Biochemist: A loop phenylalanine, right beside a proline, stands out at this site on the YopX protein domain-containing protein from Pedobacter. The binder is an antibody Fv, numbered sequentially along each chain.

The target is: MMKLTGKIILKPFATGSKSDHDAVYLETATGDYLLQQKEDNPFECSNLESFAGKNVTVEGELTDYLFIANGVTEVE

The starting design is: VH: QVQLVQSGAEVKKPGASVKVSCKAFGYSFLADLIHWVRQAPGQGLEWVGWIYQVNGYTNYAQKFQGRVTMTRDTSISTAYMELSRLRSDDTAVYYCARDRLPKFALDIWGQGTMVTVSS VL: DIQMTQSPSSVSASVGDRVTIACRASESIGGDLNWYQQRPGKAPQLLIYAASNLESGVPSRFSGSGSGTDFTLTINSLQPEDFATYYCQQFDGRSWTFGGGTKLEIK

In silico complex, binder last:
């Protein structure tokens, strides 16, 4: 289990397709990680979108590009 | 050495079921989708469906709805495809392939599993 | 489901030729199209993703172009190892569809 802190931002995803939506990322000093919750469908917008623009601490599992969040806590 | 290794060839009678396995090596299995794609002898590629390793969500081609079940066991980095009520036109090589979310492309393929359905 | 139409179904060409393979989607798919190569008796391999991005390790003589409904794969200066079948493939988030394939034969 790992914790990261950063800003939640939205980026366009699958632009121009039927899966076109905003994807949720955690913006950190070392890069942006795609955020998914365990219950998220990978082709639909995460309900973490509600945190857009906010600084958060996420808790979960990091792969090389994807953070699988078990918990999200707003900071600041 | 990222690779997907599939279970061996199967010979089945019409009406039976087959379950093919796909074990991942050299990368984080949890982060990806596994797709199943089949190819009948002398024919093109046909998408069967995908399974998301994080939560087990699936999406199947309409043609296979009701006959295919995809599962995974993340503790052994293995995905499974089970096809039921087999018929002769299900004879094909069945491939598993990795889809990494940022790419949306099948960048690593298993070696294929021949499934032969004959009376 | 979106239908993918590849043309030609087969093509004969000589080493050194320029070959163009076309793929058409039944409705707009933006740039969500991939190309695969399958050599005889082998699993397919990714060549190009997102219409025009060359996969790592793929020779620069391969290129892809197009958006919307019309896409092309181009092989500049055909080599003997390029003798294979080529498939386009799209996704729309719910389903993934392959074209019927184009078999490239050497004269």
């Amino acid at each position: 289990m790992m914790k990261l802190t950063g800003k939640i931002i939205l980026k366009p995803f699958a632009t121009g397709s039927k899966s076109d939506h905003d994807a949720v990322y955690l913006e950190t000093a070392t890069g942006d990680y795609l955020l998914q919750q365990k219950e998220d469908n990978p082709f639909e917008c995460s309900n973490l979108e509600s945190f857009a623009g906010k600084n958060v601490t996420v808790e979960g599992e990091l792969t090389d590009y994807l953070f699988i969040a078990n918990g999200v806590t707003e900071v600041e | 050495q990222v690779q997907l290794v599939q279970s061996g060839a199967e010979v089945k009678k019409p009406g039976a079921s087959v379950k093919v396995s796909c074990k991942a090596f050299g990368y984080s299995f949890l982060a990806d989708l596994i797709h199943w794609v089949r190819q009948a002898p002398g024919q093109g590629l046909e998408w069967v469906g995908w399974i998301y390793q994080v939560n087990g969500y699936t999406n199947y081609a309409q043609k296979f709805q009701g006959r295919v079940t995809m599962t995974r066991d993340t503790s052994i980095s293995t995905a499974y495809m089970e096809l039921s009520r087999l018929r002769s036109d299900d004879t094909a090589v069945y491939y598993c392939a990795r889809d990494r979310l940022p790419k949306f492309a099948l960048d690593i393929w298993g070696q294929g599993t021949m499934v032969t359905v004959s009376s | 489901d979106i239908q993918m139409t590849q043309s030609p179904s087969s093509v004969s060409a000589s080493v050194g030729d320029r070959v163009t393979i076309a793929c058409r989607a039944s409705e707009s798919i933006g740039g969500d199209l991939n190309w695969y190569q399958q050599r005889p008796g082998k699993a397919p391999q990714l060549l190009i993703y997102a219409a025009s991005n060359l996969e790592s390790g793929v020779p620069s003589r391969f290129s892809g172009s197009g958006s919307g409904t019309d896409f092309t794969l181009t092989i500049n200066s055909l080599q003997p190892e390029d003798f294979a079948t080529y498939y386009c493939q799209q996704f729309d988030g719910r389903s993934w569809t392959f074209g019927g394939g184009t078999k490239l034969e050497i004269k």

Structural biologist: That is target Phe43, which meets heavy-chain Leu33, Trp50 and Phe104 and light-chain Trp96. All structures and outcomes here are computed, not measured. Each variant is compared with the parent, the best design so far.

Biochemist: What happens with heavy-chain Val54Tyr + Asn55Asp + light-chain Gly30Asn?

Structural biologist: It is a poorer predicted binder. In the parent, heavy-chain Val54 rests against target Lys38 and Ile68, heavy-chain Asn55 hydrogen-bonds to the target backbone at Lys38 and Asp40, and light-chain Gly30 grazes target Gly16. The variant cannot be placed reliably, so its contacts are unknown.

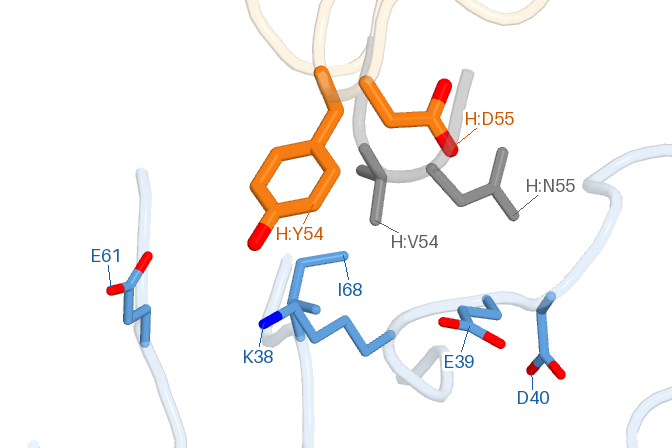
Heavy-chain Val54Tyr + Asn55Asp, with old side chains gray, new ones orange, and target residues including Lys38, Asp40 and Ile68 blue. Only one of the repeated predictions is pictured each time, with dashes for its possible hydrogen bonds; a bond that most other predictions lack is treated as absent in the text.

Biochemist: And heavy-chain Leu30Phe + Val54Thr + light-chain Gly30Glu?

Structural biologist: That gives a poorer predicted binder too. Both original heavy-chain residues lie against target Ile68. Added bulk and polarity might disturb that nonpolar contact, but the modelled pose is too uncertain to tell.

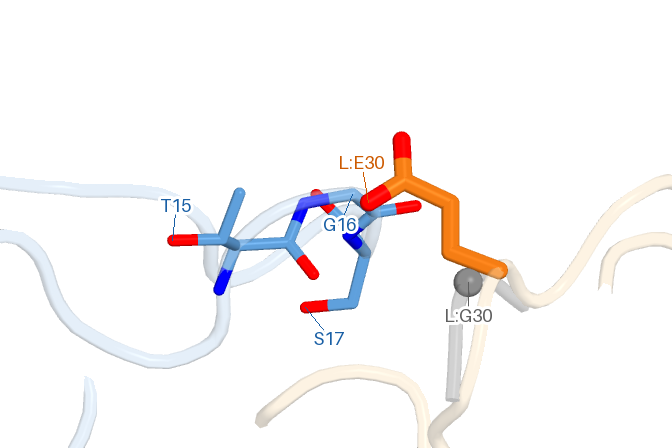
Light-chain Gly30Glu, laid onto the parent's pose, beside target Thr15, Gly16 and Ser17.

Biochemist: What about heavy-chain Val54Leu + Pro102Ile?

Structural biologist: This is a far better predicted binder and becomes the parent. Heavy-chain Leu54 keeps the contacts with target Lys38 and Ile68, while heavy-chain Ile102 reaches target Leu34 and Tyr65, where proline made no lasting contact. Some neighboring contacts shift or disappear. Extra nonpolar burial plausibly helps, though neither substitution can be credited alone.

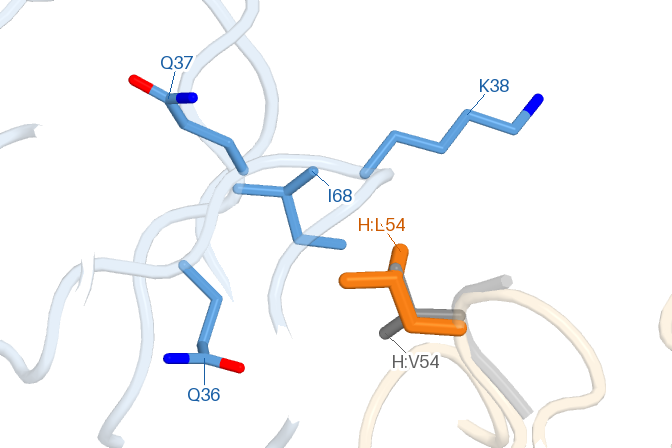
Heavy-chain Val54Leu beside target Gln36, Gln37, Lys38 and Ile68.

Biochemist: How does heavy-chain Phe104Leu + light-chain Asp32Asn + Arg94Phe fare?

Structural biologist: It is a better predicted binder, and all three carry forward. Heavy-chain Leu104 stays on target Phe13, exchanging Phe43 for Ala14 in this model. Light-chain position 32 swaps a hydrogen bond with target Ser17 for one to the Thr15 backbone. Light-chain position 94 gives up its salt bridge to target Glu44 and only brushes Ser19. These exchanges don't clearly explain the gain.

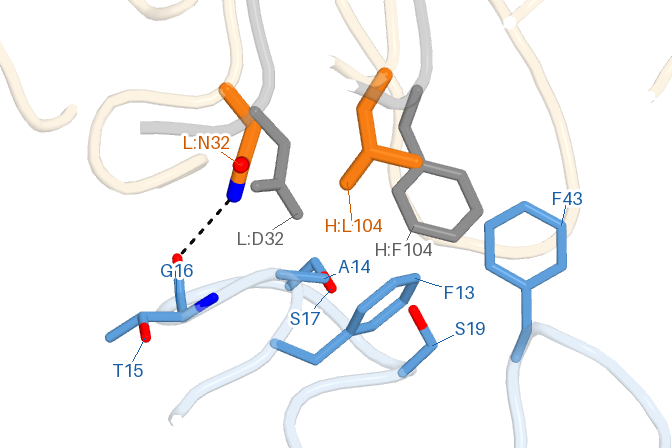
Heavy-chain Phe104Leu + light-chain Asp32Asn near target Phe13, Ala14, Thr15, Ser17 and Phe43.

Biochemist: What does light-chain Gly93Phe do?

Structural biologist: It makes a poorer predicted binder. Glycine only skims target Ser19 and Phe43, whereas phenylalanine lies against Phe43 and Glu44 and bonds through its backbone to Ser19. The added contacts don't explain the decline; perhaps the loop needs glycine's flexibility.

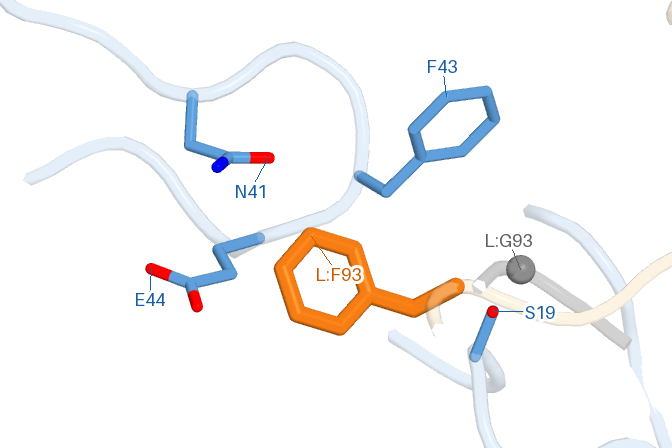
Light-chain Gly93Phe with target Ser19, Asn41, Phe43 and Glu44.

Biochemist: And heavy-chain Ser28Ala + light-chain Asp92Glu?

Structural biologist: The pair yields a poorer predicted binder. Heavy-chain position 28 remains peripheral, near target Thr63. Light-chain Glu92 keeps aspartate's contact with target Lys18 and adds backbone hydrogen bonds to Ser19, so the contacts offer no clear cause.

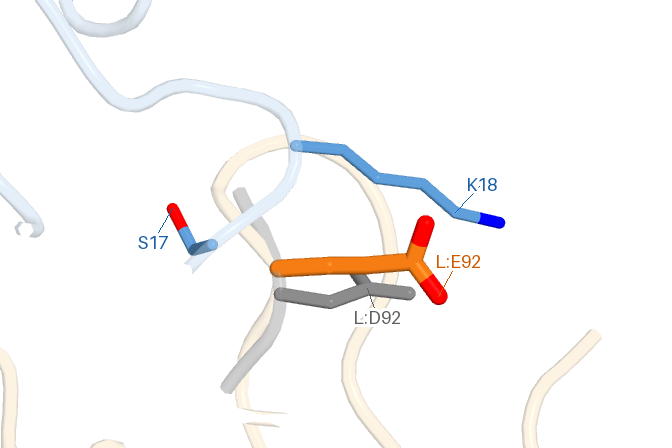
Light-chain Asp92Glu beside target Ser17 and Lys18.

Biochemist: What of heavy-chain Asp32Gln + Leu54Phe + light-chain Ile29Leu?

Structural biologist: This variant is a poorer predicted binder. Heavy-chain Gln32 loses aspartate's hydrogen bond to target Tyr65, heavy-chain Phe54 adds contact with target Gln37, and light-chain position 29 stays marginal. The lost bond is a plausible cause, since carboxylate is a good partner for a tyrosine hydroxyl.

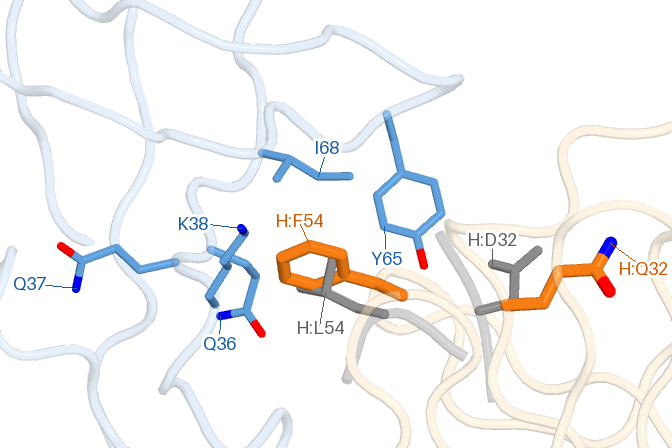
Heavy-chain Leu54Phe + Asp32Gln near target Gln37, Lys38, Tyr65 and Ile68.

Biochemist: How about heavy-chain Arg100Ile + light-chain Asn32Tyr?

Structural biologist: Again, a poorer predicted binder. Heavy-chain Ile100 still touches target Tyr65 but cannot replace arginine's salt bridge to Asp64. Light-chain Tyr32 bonds to the target backbone at Ala14 as well as Thr15, which may not make up for the missing charge pair.

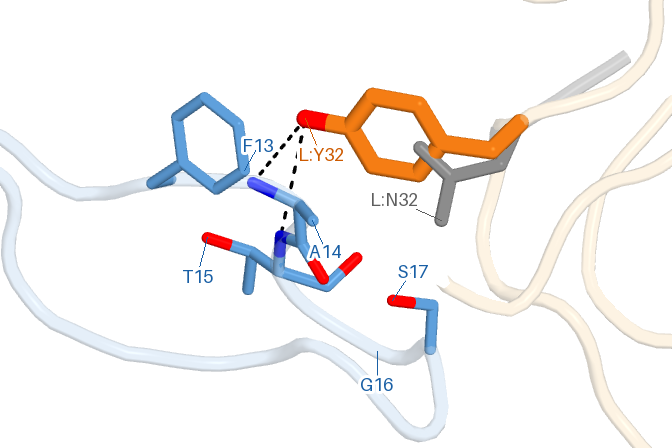
Light-chain Asn32Tyr along target Phe13 through Ser17.

Biochemist: And light-chain Phe91Ser + Gly93Asp?

Structural biologist: That is a far poorer predicted binder. Light-chain position 91 loses its faint contact with target Ala14 and Ser17, while light-chain Asp93 gains packing against target Lys18 and a backbone bond to Ser19. This hardly explains so large a drop. Removing both a ring and a glycine may unsettle the loop.

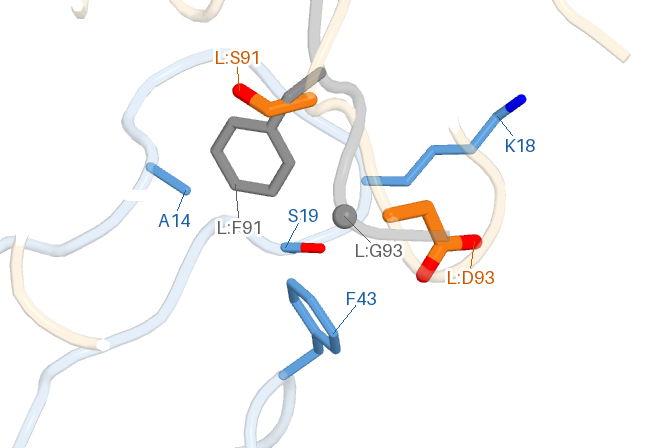
Light-chain Gly93Asp + Phe91Ser with target Ala14, Lys18, Ser19 and Phe43.

Biochemist: What comes of heavy-chain Ala31Pro?

Structural biologist: A better predicted binder, and the new parent. Proline retains alanine's contacts with target Tyr65 and Leu66, including the backbone hydrogen bond to Tyr65, and adds Thr63. Its ring probably fills more of this surface and may steady the loop.

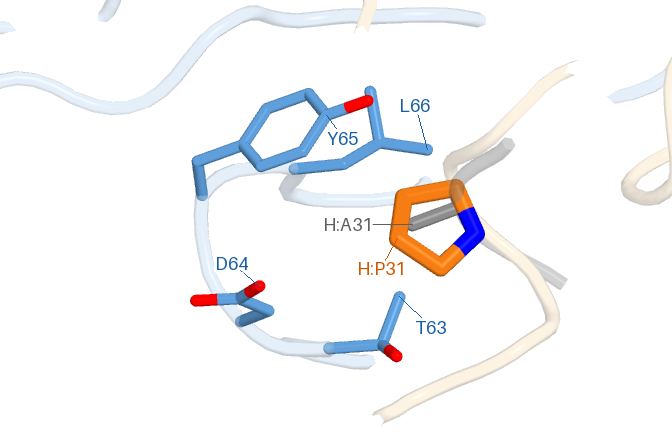
Heavy-chain Ala31Pro beside target Thr63, Asp64, Tyr65 and Leu66.

Biochemist: And light-chain Phe94His?

Structural biologist: It is a comparable predicted binder, so the parent stays. In this parent the phenylalanine leans on target Lys18, while histidine merely grazes Ser19. That packing seems to contribute little.

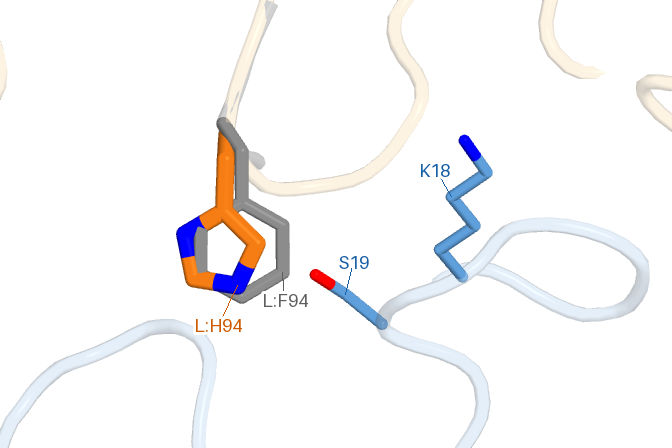
Light-chain Phe94His near target Lys18 and Ser19.

Biochemist: How does heavy-chain Asn55Asp + light-chain Asp92Ala compare?

Structural biologist: It comes out a far poorer predicted binder. Heavy-chain Asp55 loses the bonds to the target backbone at Lys38 and Asp40, possibly because aspartate lacks asparagine's hydrogen-bond donor. Light-chain Ala92 loses its bonds to target Ser19, instead touching Ser17 and bonding to the Lys18 backbone. Either substitution could be responsible.

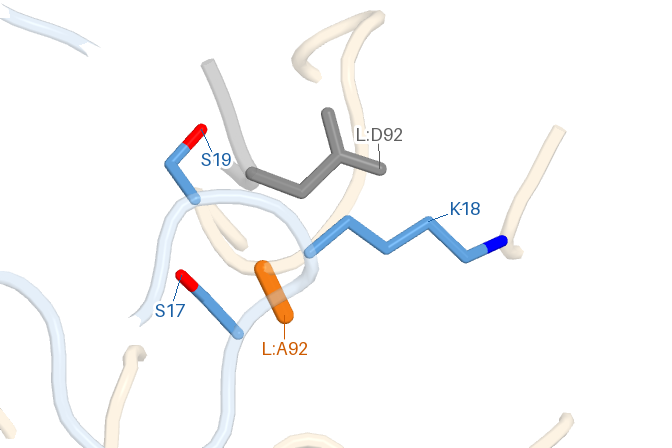
Light-chain Asp92Ala with target Ser17, Lys18 and Ser19.

Biochemist: What about light-chain Asp92Glu alone?

Structural biologist: By itself it makes a poorer predicted binder. The charge, the packing against target Lys18 and the backbone bonds to Ser19 all persist, so the contacts give no reason. The longer side chain may simply fit less comfortably.

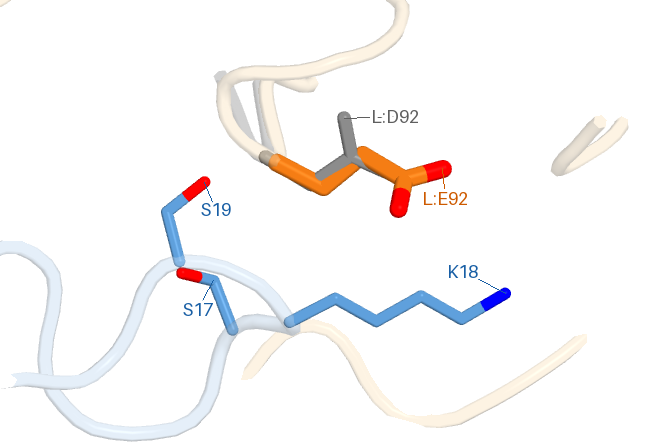
Light-chain Asp92Glu with target Ser17, Lys18 and Ser19.

Biochemist: And heavy-chain Trp50Ala + Leu104Trp?

Structural biologist: The result is a far poorer predicted binder. Heavy-chain Trp50 covers target Pro42 and Phe43, and alanine loses both. Heavy-chain Leu104 meets target Phe13 and Phe43 in this parent, and tryptophan there adds Pro42. I infer that the new ring does not compensate for the one removed.

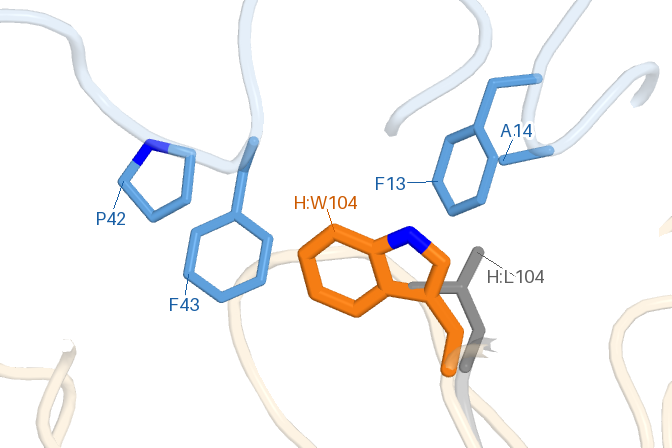
Heavy-chain Leu104Trp among target Phe13, Ala14, Pro42 and Phe43.

Biochemist: What does heavy-chain Tyr52Leu + Leu104Val give?

Structural biologist: A poorer predicted binder. Heavy-chain Leu52 touches target Pro42 as tyrosine does, but heavy-chain Val104 keeps only target Phe13, and heavy-chain Trp50 slips off target Pro42. Valine may be too short to span both target phenylalanines.

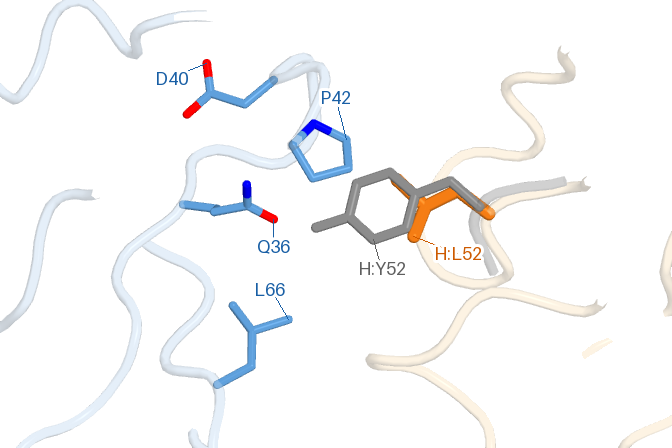
Heavy-chain Tyr52Leu near target Gln36, Asp40, Pro42 and Leu66.

Biochemist: And heavy-chain Leu101Ile + Leu104Gln + light-chain Phe94Met?

Structural biologist: This is also a poorer predicted binder. Heavy-chain Ile101 keeps its backbone bond to target Tyr65 but no longer packs against it, and heavy-chain Gln104 loses target Phe43. Light-chain position 94 moves from target Lys18 to Phe43. Altered branching and a polar amide may suit this greasy patch less well.

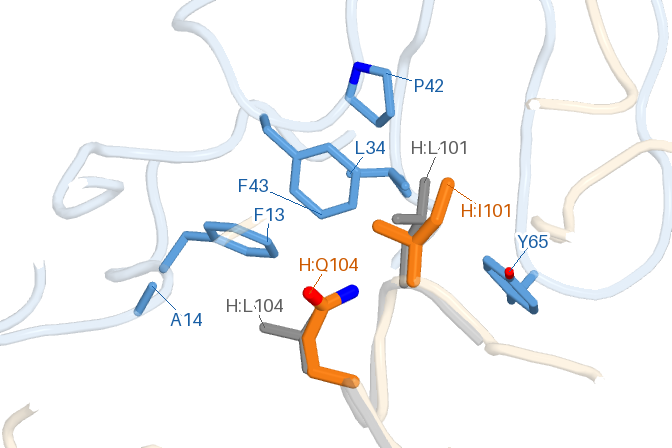
Heavy-chain Leu101Ile + Leu104Gln among target Phe13, Leu34, Pro42, Phe43 and Tyr65.

Biochemist: Which design is best overall?

Structural biologist: The one carrying heavy-chain Ala31Pro + Val54Leu + Pro102Ile + Phe104Leu and light-chain Asp32Asn + Arg94Phe. It is a far better predicted binder than the start, with a confidently modelled interface.

Its sequence is: VH: QVQLVQSGAEVKKPGASVKVSCKAFGYSFLPDLIHWVRQAPGQGLEWVGWIYQLNGYTNYAQKFQGRVTMTRDTSISTAYMELSRLRSDDTAVYYCARDRLIKLALDIWGQGTMVTVSS VL: DIQMTQSPSSVSASVGDRVTIACRASESIGGNLNWYQQRPGKAPQLLIYAASNLESGVPSRFSGSGSGTDFTLTINSLQPEDFATYYCQQFDGFSWTFGGGTKLEIK

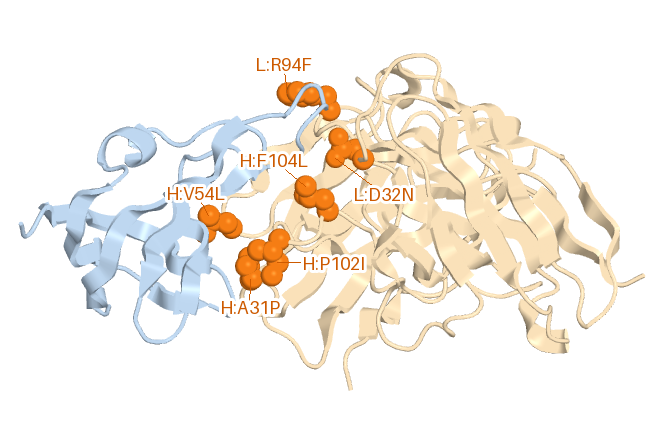
The whole final complex, with the target pale blue, the binder pale orange, and side chains that differ from the start as orange spheres.

Biochemist: So what does this target want from a binder?

Structural biologist: The predictions favor nonpolar cover over target Phe13, Leu34, Pro42 and Phe43, supplied by heavy-chain Trp50, Tyr52 and leucines 33, 101 and 104, with light-chain Trp96. Along target Thr63 to Ile68, they favor aliphatic side chains: heavy-chain Leu30, Pro31, Leu54 and Ile102. Only the proline's benefit is shown in isolation.

Around that core, they favor matched polar partners: heavy-chain Arg100 for target Asp64, heavy-chain Asp32 for target Tyr65, and heavy-chain Asn55 and Tyr57 and light-chain Asn32 for the target's loop backbones. Beside target Lys18 and Ser19, they prefer light-chain Asp92 and Gly93, while light-chain position 94 accepts phenylalanine or histidine.

They argue against lengthening light-chain Asp92 or adding bulk at Gly93. Less certainly, because the substitutions come in groups, they disfavor removing the heavy-chain Trp50 ring, Asn55 amide or Arg100 charge. Extra contacts alone do not ensure a better predicted binder.